The target is the beta subunit of a bacterial Fe-S hydro-lyase of the tartrate/fumarate subfamily: MKRIYIPDDIEKLERFEVGEWILLNGVLYSARDQACKKLVDMIDKGVELPFNLKDIIIYHMGPSPAPPGRVVGSAGPTTSKRMDPFVAELMRNGVKGFIGKGMRGKEVIEAIKKYKGFYLVTVGGAGAYLGDRIKNMEILAFPELGPEAIYYLEVFDFPAMMAIDSKGNSFWKI

The starting design is a 64-residue minibinder: MIKTIEEMLEVVFDILLELKEKYGIDSKQFKNLNMRKLFAKIAEKGAKTEEEIRKVTEEFVENQ

A model of the two together, with the target as the first chain:
């Protein structure tokens, strides 16, 4: 496992190979189904975005309500393949990588290769553990979407595996 | 019986998080850990139950 500090070390992720474990430290942005669609719709219409997409990592999740004394309840990933239609446009606008669960389609692999990005995976069964890795969570955009709002996340030693590397190699081809 | 790669990831990820607490991230066991090699070993051993997968995973990590 290697510690990576985001955004400062984001370009180092271009050199990671499929199957390597990473501990992420710093800033992630949550976006699942409705948030990803809304971002792409705004880009397509030429509308000014609510924040800068350049060199960010999108985590495909929607948090559950926090019990007393905790930042978040469960923070496990959602099925990421549903967001495949949005990936190429998000990457064209500067998104560097994605965290989620499950395989992605060919269009995602090609976009990752074209823009020298990456796809990391974690698992839904680790949701409580992943929630404990989030030290701060704030609504950043689209509060009307509730749990599907875009959250700014500060994470410490957040575990993920490189699943699609910058050369387009995929874990699901073994 | 674990039948899919996604089910295998769920099981293996949990085991590795437990073992990470035991050995530490800078340990010989975890420094160069690679999931592709581990999954190849699981397939080689024909491990299909959570208990069999745990045994293979624990041995793989210990022998790094």
């Amino acid at each position: 496992m290697k510690r990576i500090y985001i955004p400062d070390d984001i370009e180092k992720l271009e050199r990671f190979e499929v199957g390597e474990w990473i501990l992420l430290n710093g800033v992630l942005y949550s976006a699942r189904d409705q948030a990803c669609k809304k971002l792409v719709d705004m880009i397509d219409k030429g509308v000014e975005l609510p924040f800068n997409l350049k060199d960010i990592i999108i985590y495909h999740m929607g948090p559950s309500p926090a019990p007393p004394g905790r930042v978040v309840g469960s923070a496990g990933p959602t099925t990421s393949k549903r967001m495949d239609p949005f990936v190429a446009e998000l990457m064209r606008n500067g998104v560097k990588g994605f965290i989620g669960k499950g395989m992605r389609g060919k269009e995602v692999i090609e976009a990752i290769k074209k823009y020298k990005g990456f796809y990391l995976v974690t698992v839904g069964g680790a949701g409580a553990y992943l929630g404990d890795r989030i030290k701060n969570m704030e609504i950043l955009a689209f509060p009307e979407l509730g749990p599907e709002a875009i959250y700014y996340l500060e994470v410490f030693d957040f575990p993920a595996m490189m699943a699609i590397d910058s050369k387009g190699n995929s874990f699901w081809k073994i | 019986m674990i039948k899919t790669i996604e089910e295998m990831l769920e099981v293996v990820f949990d085991i590795l998080l437990e073992l990470k607490e035991k050995y530490g991230i800078d340990s010989k066991q975890f420094k160069n850990l690679n999931m592709r090699k581990l999954f190849a070993k699981i397939a080689e051993k024909g491990a299909k139950t959570e208990e069999e997968i745990r045994k293979v995973t624990e041995e793989f990590v210990e022998n790094q």

The site combines a hydrophobic face around the target's Trp21, Pro159 and Met161, a glycine-rich loop from Thr122 to Tyr129, and residues near both ends of its chain, including Phe171 and Trp172. The binder meets it with three helices and their connecting loops. All structures and binding effects here are model predictions, and experiments might disagree.

Each candidate is built from the baseline, the best design so far. Changed residues are always the binder's, and the partners they touch are the target's.

The first candidate changes Glu6 to Met, Glu10 to Trp and Arg36 to Val, and predicted affinity is much lower. It cannot be placed reliably on the target. In helix 1, Glu6 hydrogen-bonds to Trp172 and Glu10 to the backbone of Gly124 and Gly125, while Arg36 in helix 3 lies against Val18 and Ile174. Losing the carboxylates may leave those polar groups unpartnered.

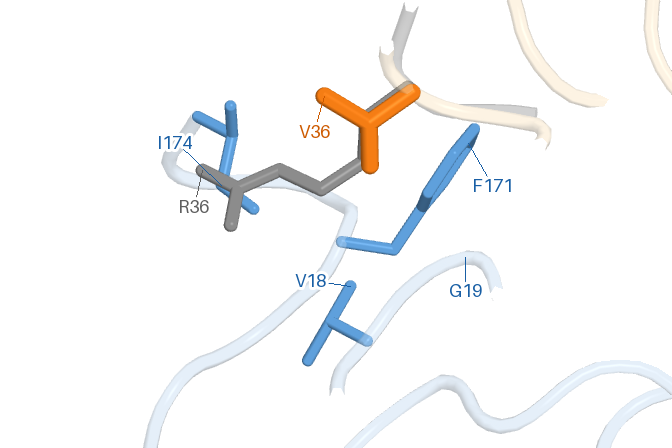
Arg36 to Val near the target's Val18 and Ile174, with the old side chain gray, the new one orange and target residues blue. In every panel, a dashed line is a polar contact in that particular model; some don't hold up in repeat predictions, and the text doesn't count them.

With Leu9 to Met and Met35 to Lys, predicted affinity falls sharply. The binding mode becomes uncertain. Both original residues touch Met161, with Leu9 also on Phe171 and Met35 on Trp21, so lysine probably brings charge into a greasy patch.

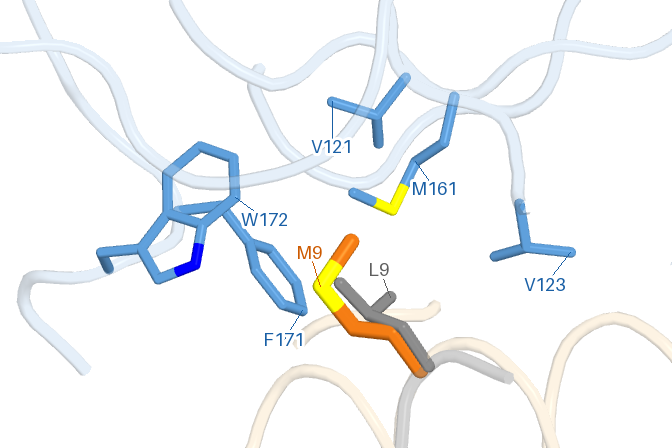
Leu9 to Met, overlaid on the earlier pose, by the target's Met161 and Phe171.

Changing Glu6 to Asp and Lys28 to Glu gives higher predicted affinity. The shorter acid keeps the hydrogen bond to Trp172, and position 28 in helix 2 has no stable partner either way. The contacts do not explain the gain. Both changes enter the baseline.

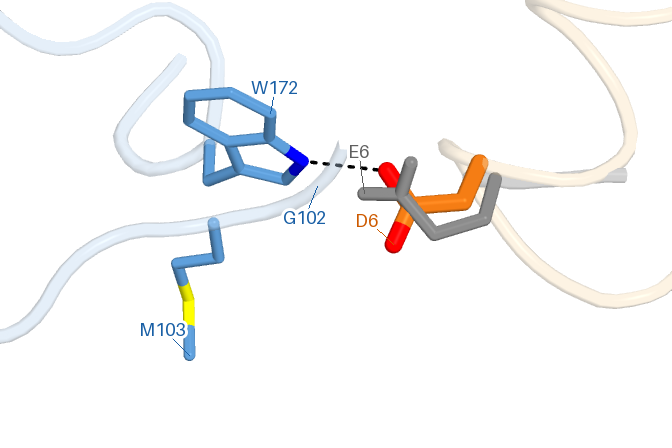
Glu6 to Asp beside the target's Gly102, Met103 and Trp172.

For Asp6 to Glu, Glu21 to Leu and Phe30 to Gln, predicted affinity is far lower. No dependable pose emerges. Glu6 was tolerated at the start and Glu21 only grazes Tyr129, so suspicion falls on replacing the Phe30 ring, which rests on Met1 and Trp21, with a polar amide.

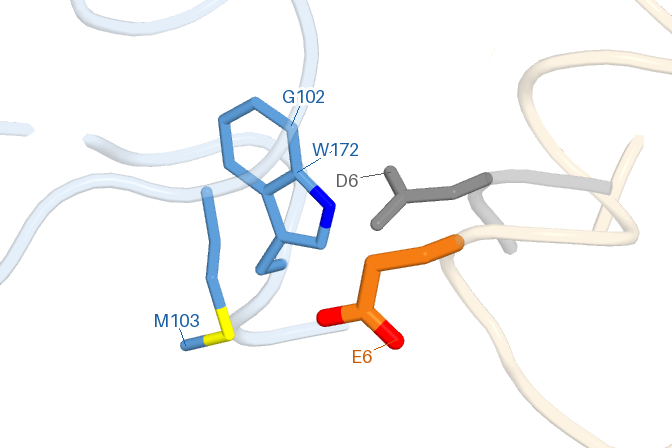
Asp6 to Glu with the target's Gly102, Met103 and Trp172.

Lys31 to Leu, Asn34 to Lys and Arg36 to Met together lower predicted affinity greatly. In the baseline, Lys31 pairs backbones with Met1, the loop residue Asn34 touches Gly19, and Arg36 covers Val18, Phe171 and Ile174. The candidate's placement is too uncertain to show which change matters.

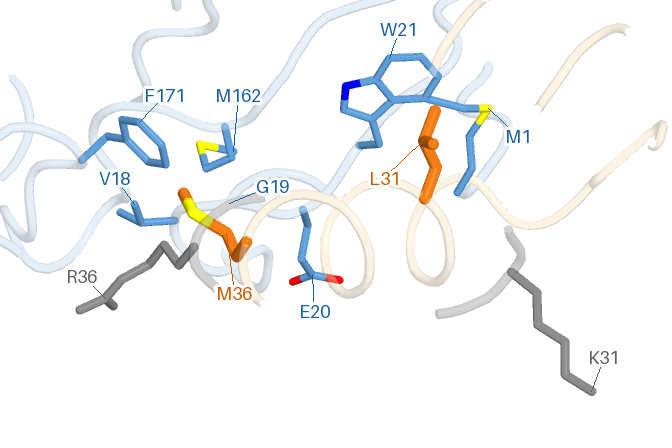
Arg36 to Met and Lys31 to Leu, overlaid on the earlier pose, near the target's Met1, Val18 and Phe171.

Predicted affinity is lower with Glu10 to Gln, Asp14 to Pro and Lys20 to Arg. Arg20 keeps lysine's contacts with Met1 and Tyr129, but Gln10 touches Gly125 without the acid's backbone hydrogen bonds. Proline may also distort helix 1, where the binder's Leu9 loses Phe171.

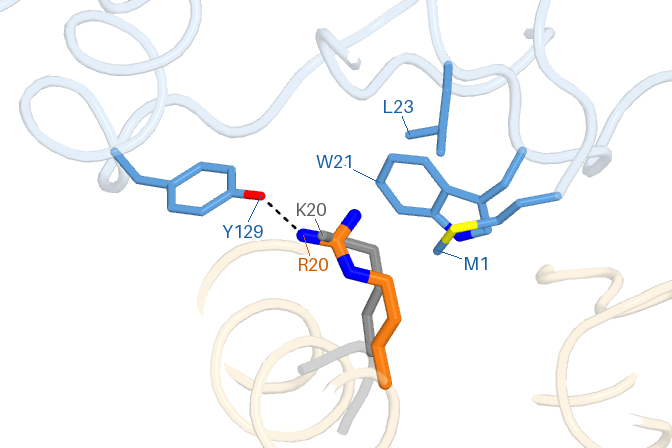
Lys20 to Arg among the target's Met1, Trp21 and Tyr129.

A candidate with Asp26 to Gly and Lys31 to Glu has much lower predicted affinity. Position 31 keeps its backbone bond to Met1, and loop position 26 merely brushes Met1 instead of Arg3. These small differences leave the drop unexplained.

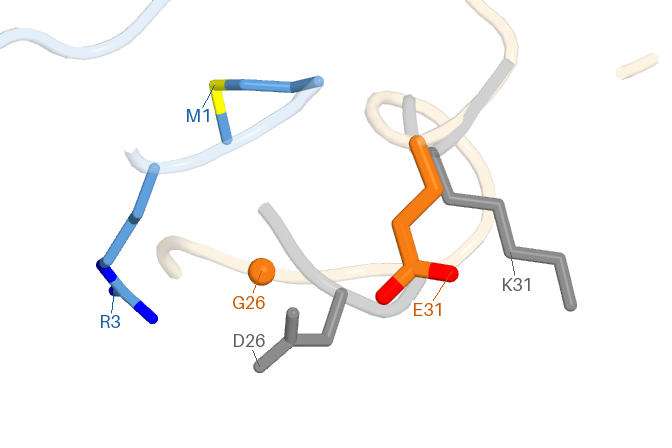
Lys31 to Glu and Asp26 to Gly near the target's Met1 and Arg3.

Leu17 to Glu, Lys20 to Ala and Lys31 to Ala raise predicted affinity. The binder shifts. Leu17 lay on Trp21, Tyr129 and Pro159, whereas Glu17 lies along Val123, Gly125 and Tyr129 and hydrogen-bonds to the Gly125 backbone. Ala20 touches Tyr129 without lysine's hydrogen bond, and Ala31 settles against Lys2 and Leu23.

Elsewhere, the binder's Asp6 gains a bond to the Met103 backbone while its Glu10 loses one to Gly124. An acid suits exposed backbone NH groups, and the alanines may allow a closer approach. All three changes carry forward.

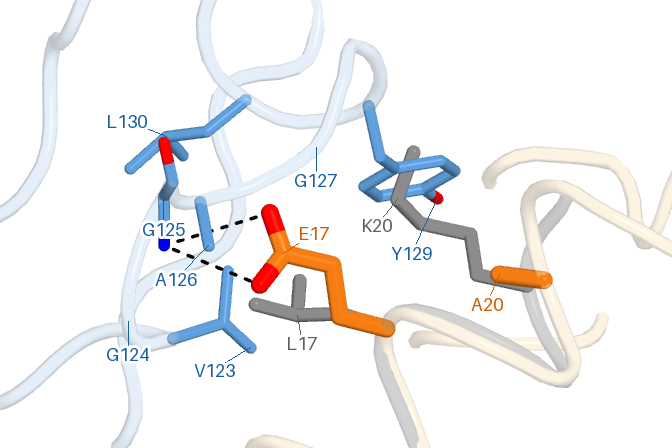
Leu17 to Glu and Lys20 to Ala by the target's Gly125 and Tyr129, with the old binder overlaid on the new pose.

With Ala20 to Val and Glu21 to Lys, predicted affinity drops steeply. Ala20 touched Tyr129, and Glu21 by now hydrogen-bonded to the Ala128 backbone, but neither replacement holds a partner. The pose moves and the binder's Asp6 loses Met103. Lysine cannot accept a hydrogen bond as glutamate does, which may contribute.

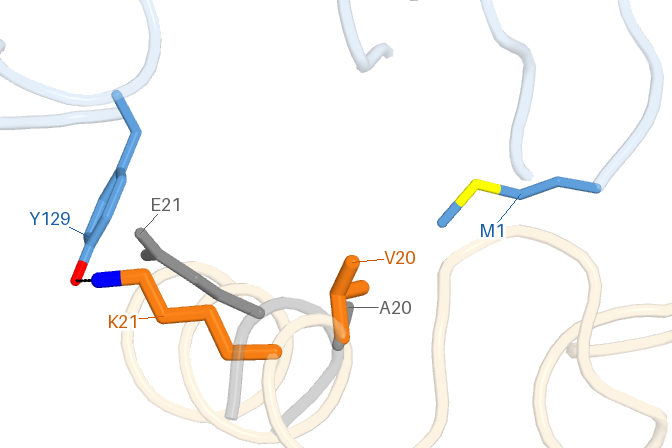
Glu21 to Lys and Ala20 to Val near the target's Met1 and Tyr129, with the old binder overlaid on the new pose.

Ala31 to Met with Leu33 to Phe also leaves predicted affinity much lower. Phe33, in a loop, presses more firmly on Trp21, but Met31 gives up Lys2 and Leu23. The binder's Asp6 and Glu17 lose their bonds to the target backbone, suggesting that added bulk unseats helix 1.

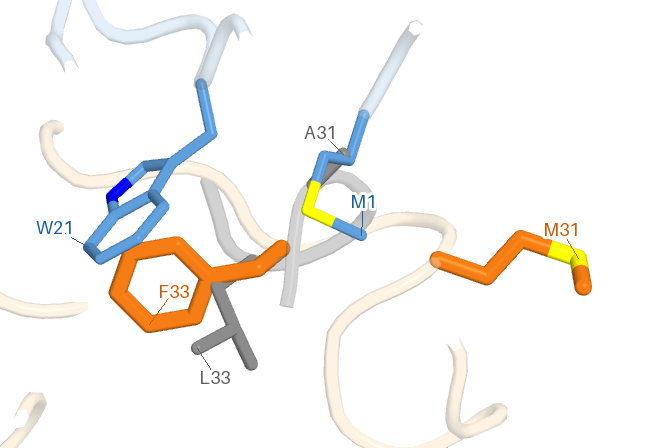
Ala31 to Met and Leu33 to Phe by the target's Met1 and Trp21, with the old binder overlaid on the new pose.

Predicted affinity is far lower for Asp6 to Glu, Glu17 to Lys and Glu28 to Lys. Glu6 keeps Trp172 but misses the Met103 backbone, and Lys17 retains only Tyr129. Lys28 forfeits the salt bridge that Glu28 forms with Arg3 in the shifted pose. Each lost interaction could contribute.

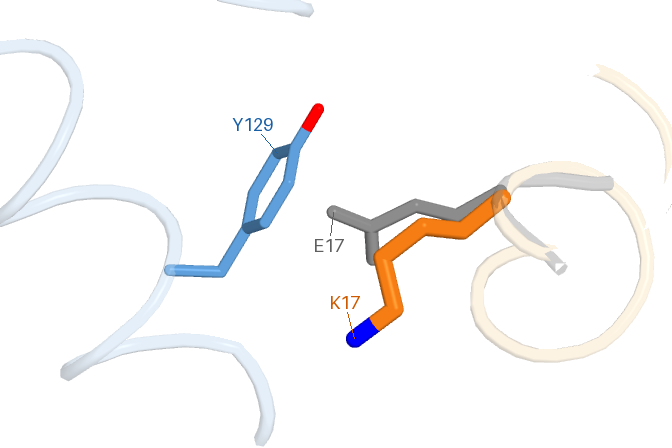
Glu17 to Lys beside the target's Tyr129, with the old binder overlaid on the new pose.

Changing Leu16 to Phe, Glu17 to Arg and Phe30 to Leu brings a large fall in predicted affinity. Phe16 makes fuller contact with Trp21, but Arg17 trades the Gly125 bond for one to the Val123 backbone. Leu30 keeps Trp21 and Pro159 yet loses Tyr129, so the hold on the target's loop appears weaker.

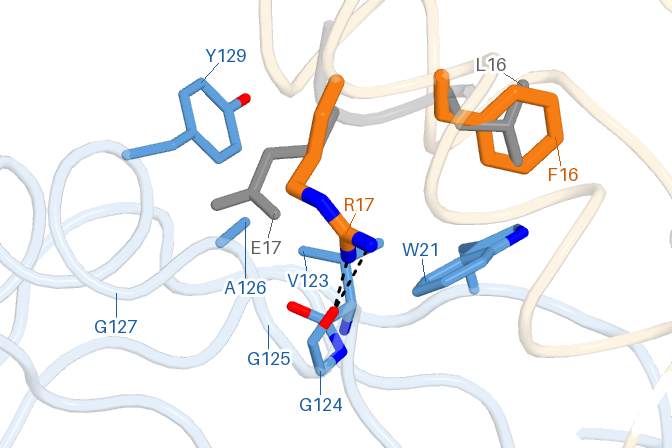
Glu17 to Arg and Leu16 to Phe near the target's Trp21, Val123 and Gly125.

The candidate with Ile5 to Val, Asp14 to Ser and Glu21 to Ile has lower predicted affinity. Val5 still touches Phe171 and Trp172, and position 14 had little contact to lose. Ile21 leans on Tyr129 but cannot replace the hydrogen bond to Ala128, a plausible cost.

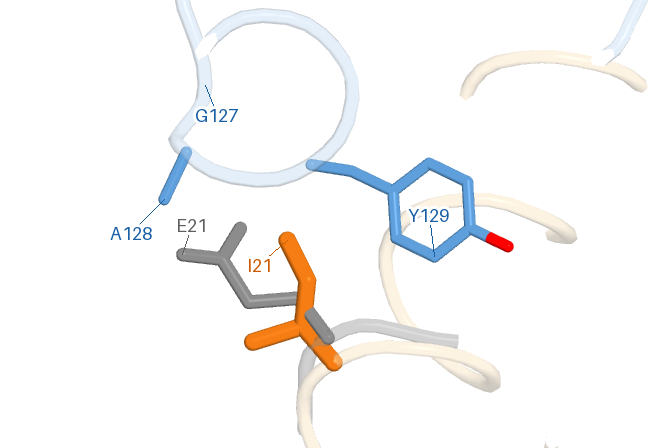
Glu21 to Ile beside the target's Gly127, Ala128 and Tyr129.

With Phe13 to Leu and Ile25 to Met, predicted affinity is higher. Leu13 keeps Trp21 and Thr122 while releasing Val121, Val123 and Met161. In the loop after helix 1, Met25 forms a backbone hydrogen bond with Tyr129, which Ile25 only skimmed. The binder's Asp6 nestles against Met103 and Trp172, and its Glu10 reaches Lys101. A smaller residue at 13 may let the helix seat better, though neither change is tested alone. Both join the baseline.

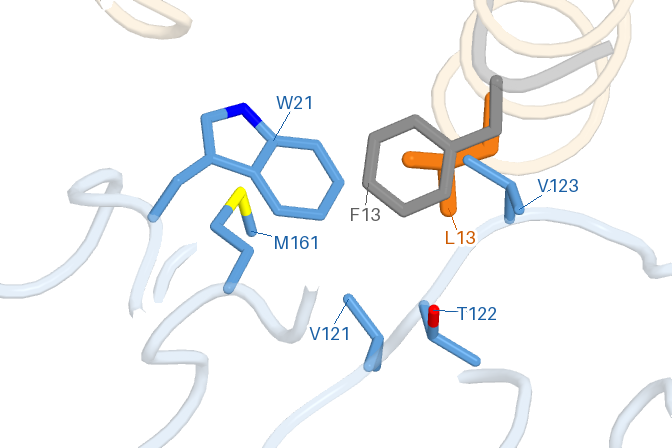
Phe13 to Leu among the target's Trp21, Thr122 and Met161.

Phe30 to Tyr and Arg36 to Glu send predicted affinity far down. The pose shifts, and Tyr30 leaves the pocket of Trp21, Val123, Tyr129 and Pro159, perhaps because its hydroxyl fits poorly there. Glu36 loses arginine's hydrogen bond to the Val18 backbone, and the binder's Glu17 and Glu21 lose theirs to Gly125 and Ala128.

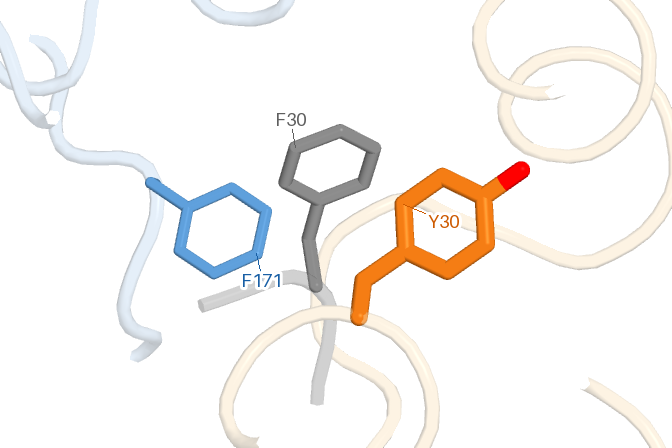
Phe30 to Tyr with the target's Phe171, the old binder overlaid on the new pose.

For Phe30 to Ile and Ala31 to Leu, predicted affinity is lower. Ile30 keeps Trp21 and Tyr129 but not Val123 or Pro159, and seems to underfill the pocket. Leu31 spreads over Met1, Trp21, Ile22 and Leu23 without the backbone bond to Lys2. The binder's Ser27 also loses hydrogen bonds to Arg133 and Asp157.

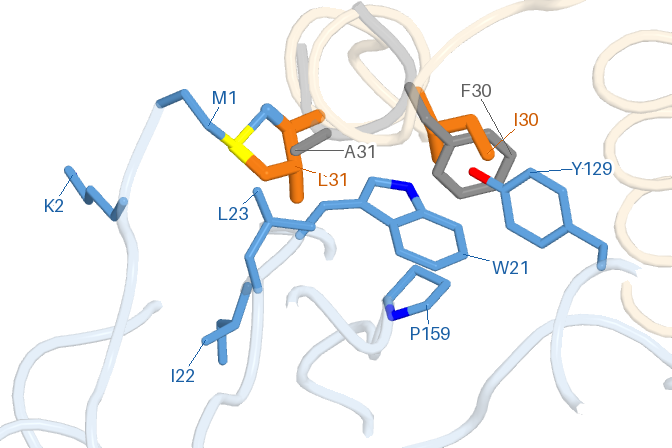
Ala31 to Leu and Phe30 to Ile near the target's Lys2, Trp21, Leu23 and Tyr129.

Predicted affinity is much lower with Leu13 to Trp, Asp14 to Asn and Glu21 to Arg. The binder adopts a different pose, with Trp13 reaching into the pocket that the binder's Phe30 occupied. Asn14 has no lasting partner, and Arg21 loses the acid's bonds to the Ala128 and Tyr129 backbone. Bulk and reversed charge may both matter.

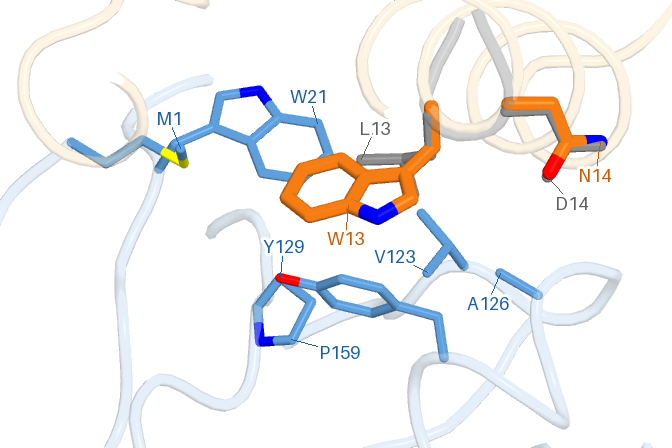
Leu13 to Trp and Asp14 to Asn near the target's Trp21, Val123 and Tyr129, with the old binder overlaid on the new pose.

Glu10 to Phe with Phe30 to Arg cuts predicted affinity heavily. The binder has no trustworthy placement. Glu10 lay against Lys101, a natural neighbour for an acid, and arginine at 30 would put a charge in a largely hydrophobic pocket.

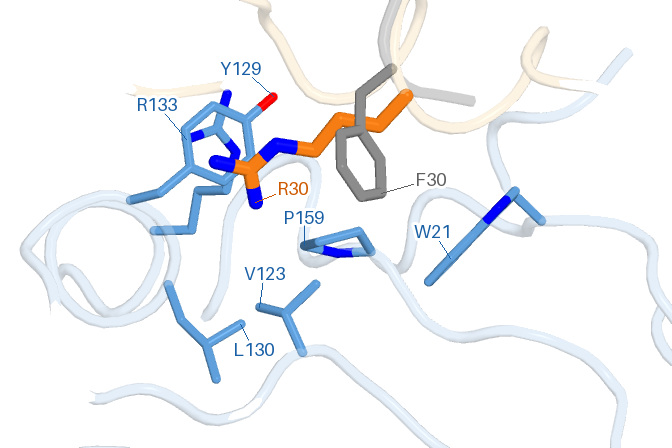
Phe30 to Arg, overlaid on the earlier pose, among the target's Trp21, Val123, Tyr129 and Pro159.

Changing Ala20 to Phe and Met25 to Gln yields lower predicted affinity. Phe20 extends beyond Tyr129 to Met1, Trp21, Val123 and Pro159, and Gln25 hydrogen-bonds to Tyr129 and the Asp157 backbone. However, the binder's Glu21 loses its bonds to Ala128 and Tyr129, which the added contacts apparently cannot offset.

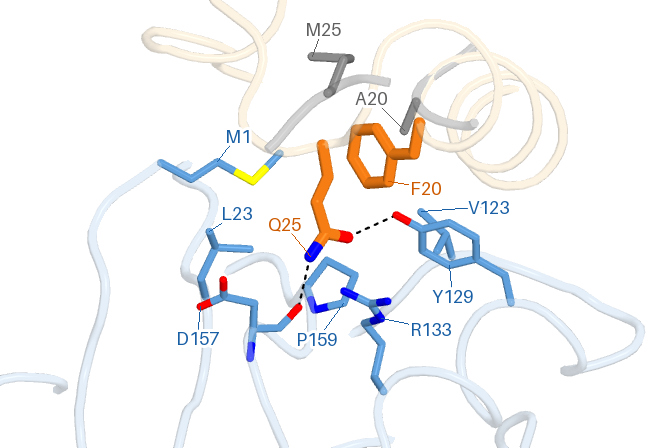
Met25 to Gln and Ala20 to Phe near the target's Tyr129, Asp157 and Pro159, with the old binder overlaid on the new pose.

The best design carries Glu6 to Asp, Phe13 to Leu, Leu17 to Glu, Lys20 to Ala, Ile25 to Met, Lys28 to Glu and Lys31 to Ala. Its predicted affinity is far higher than the starting design's, and its interface is modelled with confidence.

Its sequence is: MIKTIDEMLEVVLDILEELAEKYGMDSEQFANLNMRKLFAKIAEKGAKTEEEIRKVTEEFVENQ

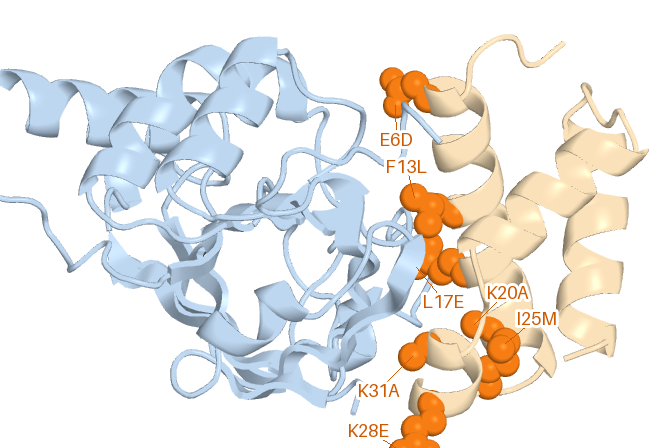
The final complex, with the target pale blue, the binder pale orange and side chains that differ from the start as orange spheres.

Because every candidate combines changes, preferences at single positions remain inferences. The predictions favor binder acids facing the target's exposed backbone: Asp6 at Met103 (and the Trp172 side chain), Glu17 at Gly125 and Ala126, and Glu21 at Ala128 and Tyr129. Glu10 and Glu28 face the target's Lys101 and Arg3, while the binder's Ser27 bonds to Arg133 and Asp157, and its Arg36 to the Val18 backbone.

For the hydrophobic face, they favor Phe30 in the pocket beside the target's Trp21, with Leu13 and Met35 on that same tryptophan and Met25 by Tyr129. The binder's Ile5, Leu9 and Phe39 cover the target's Phe171 and Trp172, and positions 20 and 31 do best as alanine. The predictions argue against positive charge at binder positions 17, 21 and 35, replacing Phe30 or Arg36, and adding bulk at 13, 20 or 31, even where a larger side chain touches more of the target.